# Nanobody against phosphinothricin N-acetyltransferase: what each mutation did at the interface

Target, phosphinothricin N-acetyltransferase: MLGYVHAEVYESLYSKAGFNILALAVLPQAQGQGIGKCLLQGLEDEAKRRGYKFIRLNSADHRLGAHAFYEKVGYTCDKVQKRFIRIF

Starting nanobody: EVQLVESGGGLVQPGGSLRLSCAASGVDLDSYIAGWFRQAPGKGREFVATHRSDGGGDRTNYADSVKGRFTISRDNAGNSVYLQMNSLRAEDTAVYYCLFLNTYPGKLIIILAYWGQGTQVTVSS

Every structure, contact and binding effect below was computed by a model, not measured at the bench, so read them all as predictions. Residues are numbered sequentially along each chain as shown.

## CDR3 alongside the target's first strands

Round 1 took the starting design as the parent and made L108→Y/I109→V, two neighbours in the binder's CDR3. L108 had rested on the target's E8. I109 paired backbone to backbone with A7 and reached F19, L43 and R50 with its side chain.

With L108→Y/I109→V, binding was predicted to come out stronger than for the starting design, so the double mutant became the parent. Y108 now touched H6, E8 and L22, while V109 kept the A7 pairing, held F19 and L43, and swapped R50 for E46. Tyrosine's larger ring probably explains the wider contact at 108, but the two mutations were never separated, so neither gets the credit.

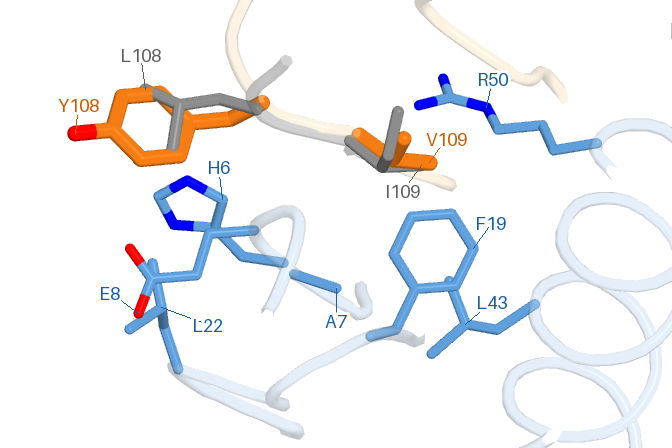
Close-up of L108→Y/I109→V near target residues H6, A7, E8, F19, L22, L43 and R50, with the old side chains in gray, the new ones in orange and the target in blue. Here and below, any dashes link polar atoms that lie close in one sampled model; the discussion ignores those that don't recur across predictions.

## The far end of CDR3, with CDR1 and CDR2

Round 2 combined I33→L in CDR1, G55→N in CDR2 and L112→Y late in CDR3. In the parent, I33 lay against Q41 and G42 on a target helix, G55 had no lasting contact, and L112 covered M1 and Y4 at the start of the target chain.

The predicted verdict on I33→L/G55→N/L112→Y was unchanged binding, and the parent stayed. L33 kept Q41 only, Y112 still covered M1 and Y4, and N55 picked up a hydrogen bond to the backbone of K48 and R49. The binder's Y32 let go of E46. A polar asparagine can make a bond that glycine, with no side chain, cannot, but that brought no net gain here.

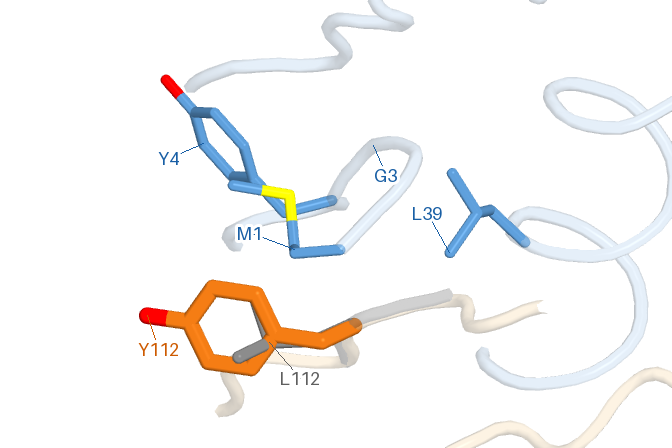
Close-up of L112→Y beside target residues M1, G3, Y4 and L39.

Round 3 went back to the same parent and paired S53→D in CDR2 with L112→Y. S53 had no steady partner on the target, and L112 sat on M1 and Y4 as before.

After S53→D/L112→Y, the binder likely binds much more loosely, and the parent stayed. The model could not settle on a position for either new side chain, so there are no contacts to blame, and this pair alone can't say which mutation hurt.

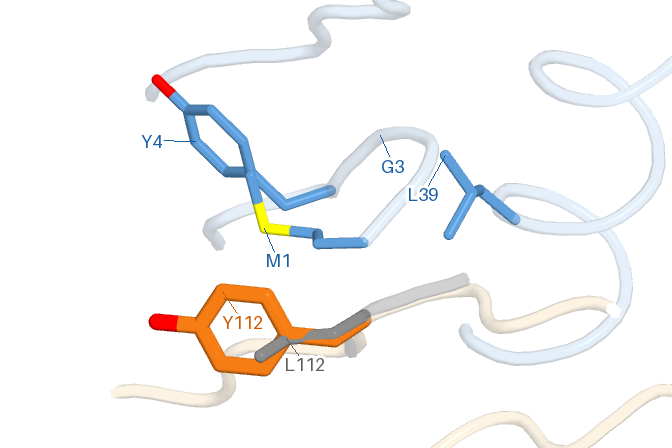
Close-up of L112→Y, from the pair with S53→D, beside target residues M1, G3, Y4 and L39.

Round 4 tried G55→N/L112→Y, which is round 2 without the CDR1 mutation. Again G55 started with no steady contact and L112 with M1 and Y4.

With G55→N/L112→Y, binding was predicted to come out weaker than for the parent, which was kept. N55 lay against R49 but no longer showed the hydrogen bond seen in round 2. Y112 still reached M1 and Y4, and Y32 again lost E46. The only difference in sequence from round 2 is residue 33, which hints that leucine there was helping.

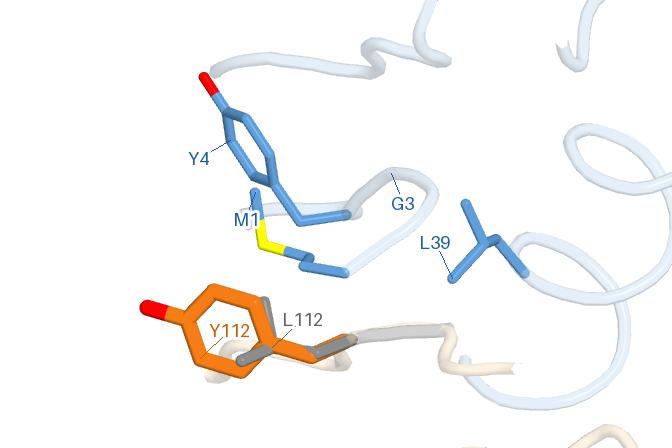
Close-up of L112→Y, from the pair with G55→N, beside target residues M1, G3, Y4 and L39.

Round 5 made L112→Y by itself, replacing the leucine that covered M1 and Y4.

The predicted verdict on L112→Y was sharply reduced binding, so the parent stayed. Y112 had no reliable modelled position. Leucine is smaller and fully nonpolar, which may simply suit the greasy M1 better than a bulky ring with a hydroxyl. This single mutation also shows that L112→Y was enough on its own to cause a loss as large as round 3's.

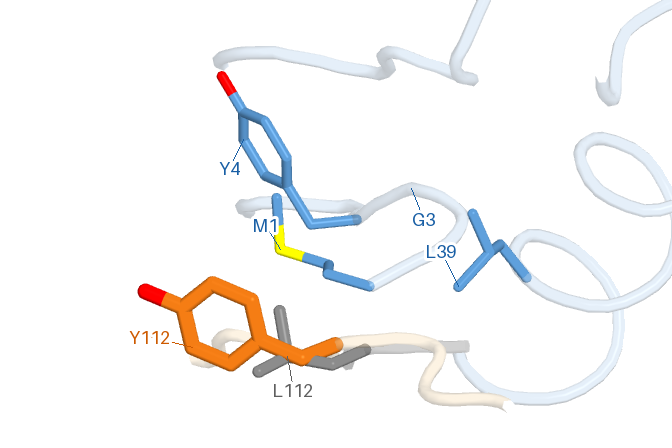
Close-up of L112→Y on its own beside target residues M1, G3, Y4 and L39.

## The middle of CDR3, with CDR2 and CDR1

Round 6 joined S53→R in CDR2 to L101→S and Y108→K in CDR3. S53 had no steady contact, L101 was buried against C38 and L39 on the target helix, and Y108 touched H6, E8 and L22.

After S53→R/L101→S/Y108→K, the binder likely binds far more loosely, and the parent stayed. None of the three new side chains could be placed with confidence. One plausible cost is swapping nonpolar L101 for a small polar serine beside C38 and L39, though the three were not tested apart.

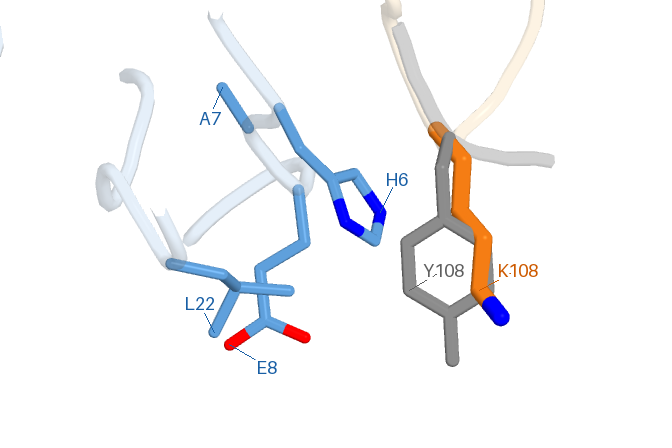
Close-up of Y108→K beside target residues H6, A7, E8 and L22.

Round 7 made I33→S in CDR1 with L99→I and I110→H in CDR3. I33 lay on Q41 and G42, L99 on C38, and I110 on H6.

With I33→S/L99→I/I110→H, binding was predicted to come out about equal to the parent, which was kept. S33 made only slight contact with D45, and I99 only slight contact with I35, while H110 stayed on H6. Y32 lost D45, E46 and its hydrogen bond to R49. In return F37, in the framework, reached C38, and the backbone of S53 bonded to R49. These gains may have offset the losses.

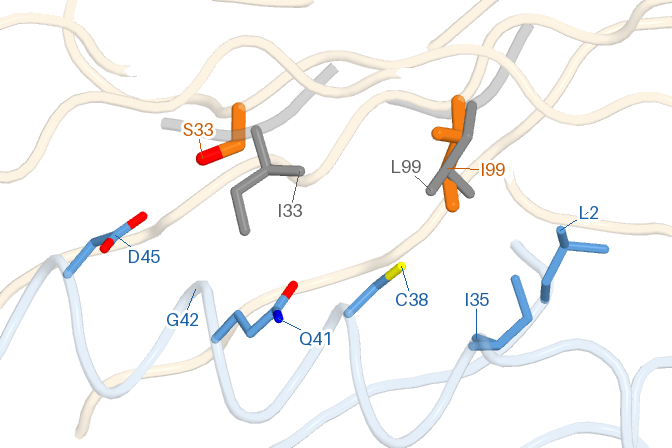
Close-up of I33→S and L99→I near target residues L2, I35, C38, Q41, G42 and D45.

Round 8 changed two charged CDR2 residues and one in CDR3: R52→N/D54→T/V109→L. R52 made salt bridges with E44 and D45 and a hydrogen bond to the backbone of Q41, but sat near the like-charged K48. D54 bridged to K48 while lying close to D45, another acid. V109 paired with A7 and covered F19, L43 and E46.

The predicted verdict on R52→N/D54→T/V109→L was unchanged binding, so the parent stayed. N52 kept a hydrogen bond to D45, T54 still touched D45, and L109 held every contact V109 had. Y32, though, lost its packing against D45, E46 and R49. Removing the charges gave up salt bridges but also like-charge crowding, which may be why it came out even.

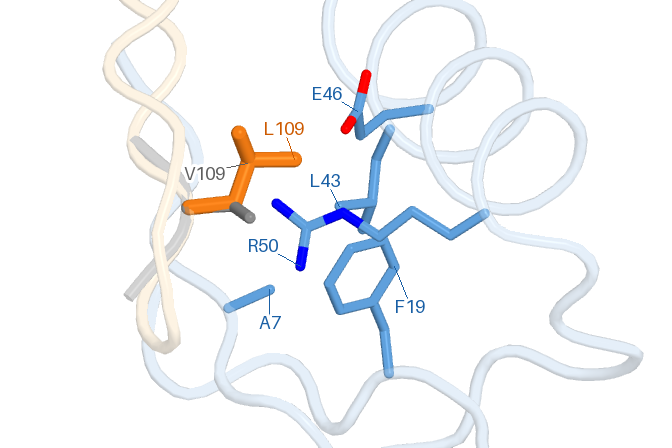
Close-up of V109→L beside target residues A7, F19, L43, E46 and R50.

## Where CDR3 and CDR1 meet the helix

Round 9 made one mutation, L99→Y, at the start of CDR3, where L99 rested on the target's C38.

After L99→Y, the binder likely binds much more loosely, and the parent stayed. Y99 had no dependable modelled position. Tyrosine is much larger than leucine, so lack of room is a fair guess, but no contact confirms it.

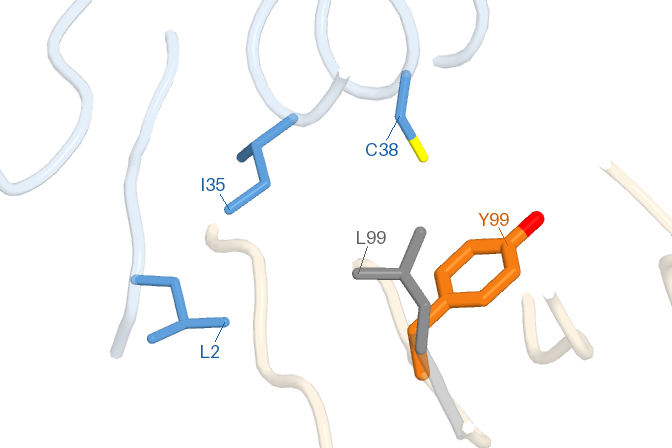
Close-up of L99→Y beside target residues L2, I35 and C38.

Round 10 made I33→L in CDR1 by itself, replacing the isoleucine that lay on Q41 and G42.

With I33→L, binding was predicted to come out stronger than for the parent, so this design took over as the parent. The contacts don't really explain it. L33 touched C38 and Q41 only lightly, V109 lost L43, and I111 lost L39. On the plus side, F37 gained C38 and R52 moved out of like-charge range of K48.

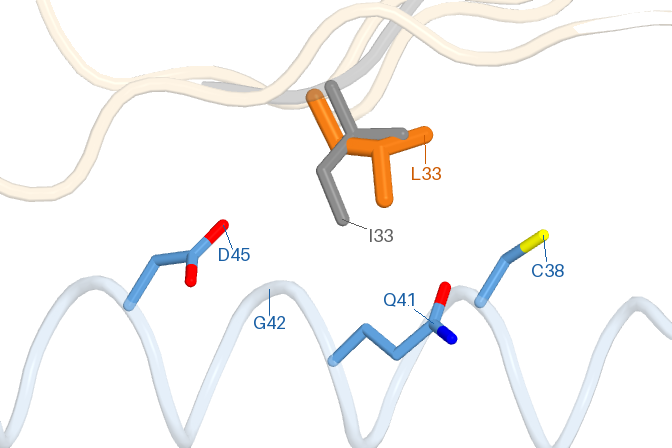
Close-up of I33→L near target residues C38, Q41, G42 and D45.

## The CDR3 turn and the residues flanking it

Round 11 made T103→N in CDR3. T103 had only grazed the target's E46.

The predicted verdict on T103→N was reduced binding, and the parent stayed. Oddly, N103 gained a hydrogen bond to E46 and V109 regained L43, so the contacts don't explain the loss. It's a good reminder that an extra hydrogen bond in a model is no guarantee of better predicted binding.

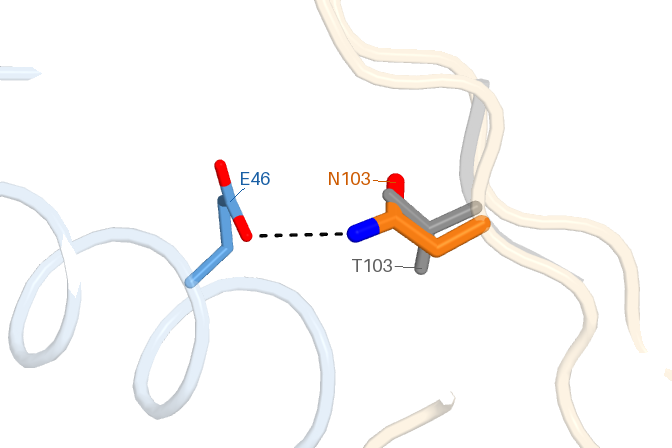
Close-up of T103→N beside target residue E46.

Round 12 combined T103→L, A113→I and Y114→T, all in CDR3. T103 grazed E46, A113 paired its backbone with L2 and G3 and touched L39, and Y114 covered M1.

After T103→L/A113→I/Y114→T, the binder likely binds far more loosely, so the parent was kept. None of the three had a trustworthy modelled position. The much bulkier isoleucine at 113 may have been hard to fit beside L39, but the mutations can't be told apart.

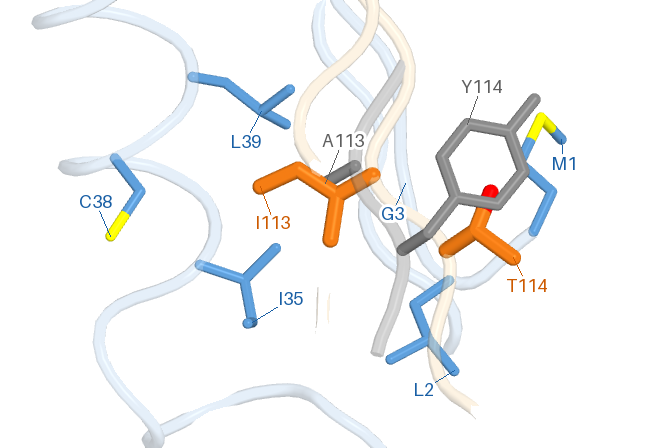
Close-up of A113→I and Y114→T near target residues M1, L2, G3, I35, C38 and L39.

Round 13 combined P105→A, K107→R and Y108→S, also in CDR3. P105 brushed E46 and R50, K107 paired backbone to backbone with V9, and Y108 covered H6, E8 and L22.

With P105→A/K107→R/Y108→S, binding was predicted to come out stronger than for the parent, and the triple mutant became the new parent. Locally it looked like a retreat: A105 kept the same light contacts, R107 only grazed V9 and R50, and S108 lightly touched H6, A7, E8 and R50. Elsewhere V109 regained L43 and I111 regained L39. That recovered nonpolar contact may have helped, but credit can't be split among the three.

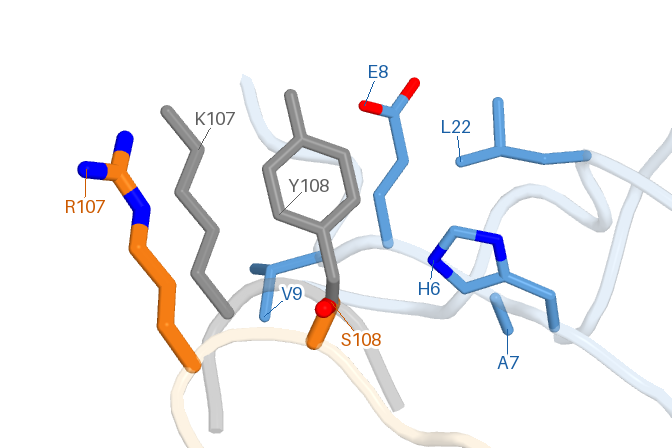
Close-up of K107→R and Y108→S near target residues H6, A7, E8, V9 and L22.

## CDR1 and its neighbours over the helix

Round 14 made Y32→G in CDR1, G55→N in CDR2 and I110→V in CDR3. Y32 packed against R49 and hydrogen-bonded to it, G55 grazed R49, and I110 lay on H6.

The predicted verdict on Y32→G/G55→N/I110→V was reduced binding, and the parent stayed. G32 and N55 had no steady contact, while V110 kept H6. L33 lost C38, and R52 lost Q41. Glycine has no side chain to cover R49, which probably cost something, though three mutations came together.

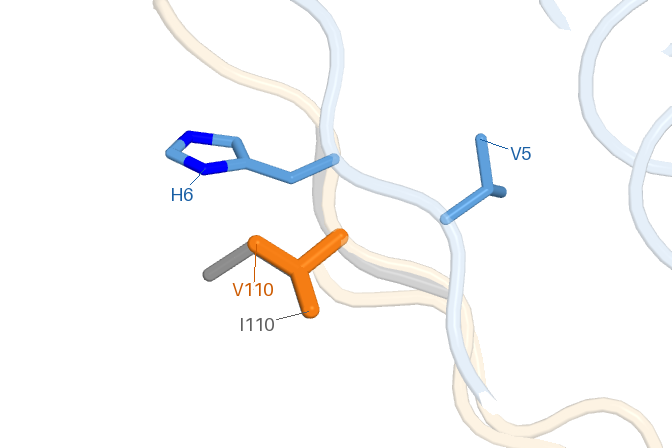
Close-up of I110→V beside target residues V5 and H6.

Round 15 made Y32→W in CDR1 with G106→H and Y114→I in CDR3. Y32 had its packing and hydrogen bond with R49, G106 bonded through its backbone to R50, and Y114 covered M1.

After Y32→W/G106→H/Y114→I, the binder likely binds much more loosely, so the parent was kept. W32 still packed on R49 but without the hydrogen bond, H106 kept its backbone bond to R50, and I114 lost M1. R52 also stopped packing on D45. Losing the tyrosine ring over M1 is one possible cause among several.

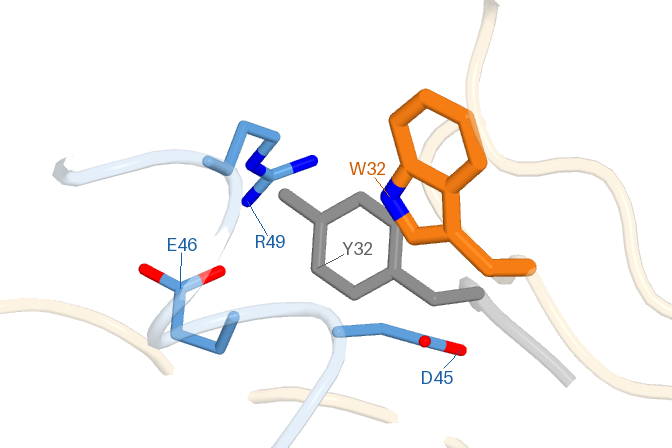
Close-up of Y32→W beside target residues D45, E46 and R49.

Round 16 combined L33→W in CDR1 with L99→I and R107→N in CDR3. L33 and L99 both lay on C38, and R107 grazed V9 and R50.

With L33→W/L99→I/R107→N, binding was predicted to come out stronger than for the parent, and this design became the parent. W33 covered both C38 and Q41 and added a hydrogen bond to Q41. I99 touched I35 and C38 lightly, N107 grazed the same two residues as before, and R52 lost its salt bridge with E44. Tryptophan's broad, mostly nonpolar surface plausibly suits this patch, but this round doesn't isolate it.

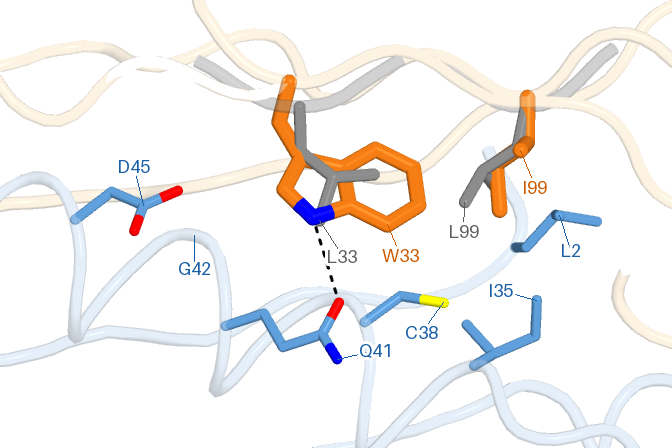
Close-up of L33→W and L99→I near target residues L2, I35, C38, Q41, G42 and D45.

Round 17 made W33→L alone, keeping I99 and N107. W33 had its contact with C38 and Q41 and its hydrogen bond to Q41.

The predicted verdict on W33→L was sharply reduced binding, and the parent stayed. L33 only skimmed C38 and Q41, and the backbone pairing between D54 and R49 disappeared. Leucine is smaller and can't hydrogen-bond through its side chain, which fits the loss. This does isolate tryptophan's value, at least with I99 and N107 in place.

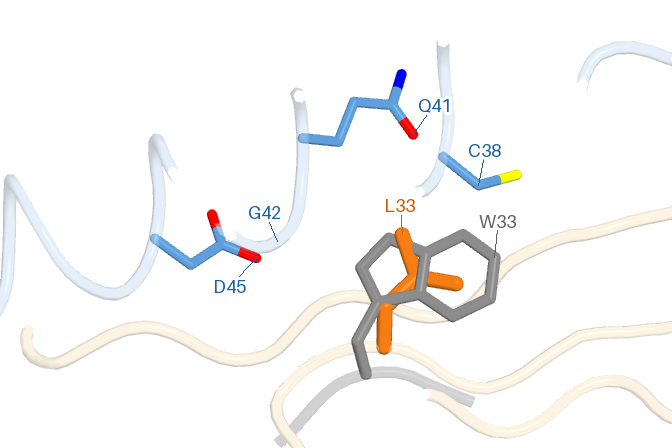
Close-up of W33→L near target residues C38, Q41, G42 and D45.

## The whole interface, and what this target wants

The best design overall was the one from round 16, predicted to bind far more strongly than the starting nanobody.

Final nanobody: EVQLVESGGGLVQPGGSLRLSCAASGVDLDSYWAGWFRQAPGKGREFVATHRSDGGGDRTNYADSVKGRFTISRDNAGNSVYLQMNSLRAEDTAVYYCIFLNTYAGNSVIILAYWGQGTQVTVSS

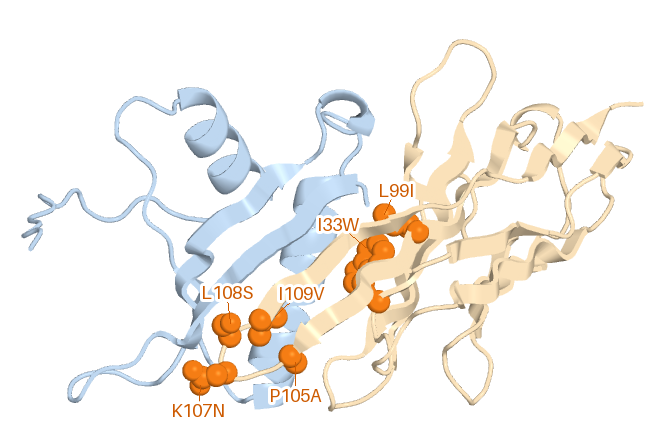
The whole final complex, with the target in pale blue, the binder in pale orange, and the side chains that differ from the start as orange spheres.

The predictions favor a large aromatic at 33, over C38 and Q41. Tryptophan beat leucine in a clean swap, and leucine had beaten isoleucine in an earlier parent. Next door, keep Y32 on R49: both replacements came in losing combinations, so that advice is reasonable but unproven.

CDR3 lies along the target's first strands, with V109, I111 and A113 pairing backbone to backbone with A7, V5, and L2 and G3. Keep nonpolar side chains at 109 and 111, and a small one at 113. Keep leucine at 112, over M1 and Y4, since tyrosine alone was costly. Leucine at 101, against L39, and tyrosine at 114, over M1, also look worth keeping, though they were only changed alongside other residues.

At 99, avoid tyrosine; leucine and isoleucine both appeared in good designs. At 103, leave threonine alone. Position 108 is less clear: tyrosine and serine each arrived in a winning combination, lysine in a losing one.

In CDR2, R52, D54 and R59 face a mixed patch of D45 and K48, so each charge meets both a partner and a like charge. Neutral residues at 52 and 54 came out even within a triple mutant, so those salt bridges look useful rather than essential. The broader lesson is to cover the nonpolar helix surface and protect the strand pairing before chasing extra polar contacts.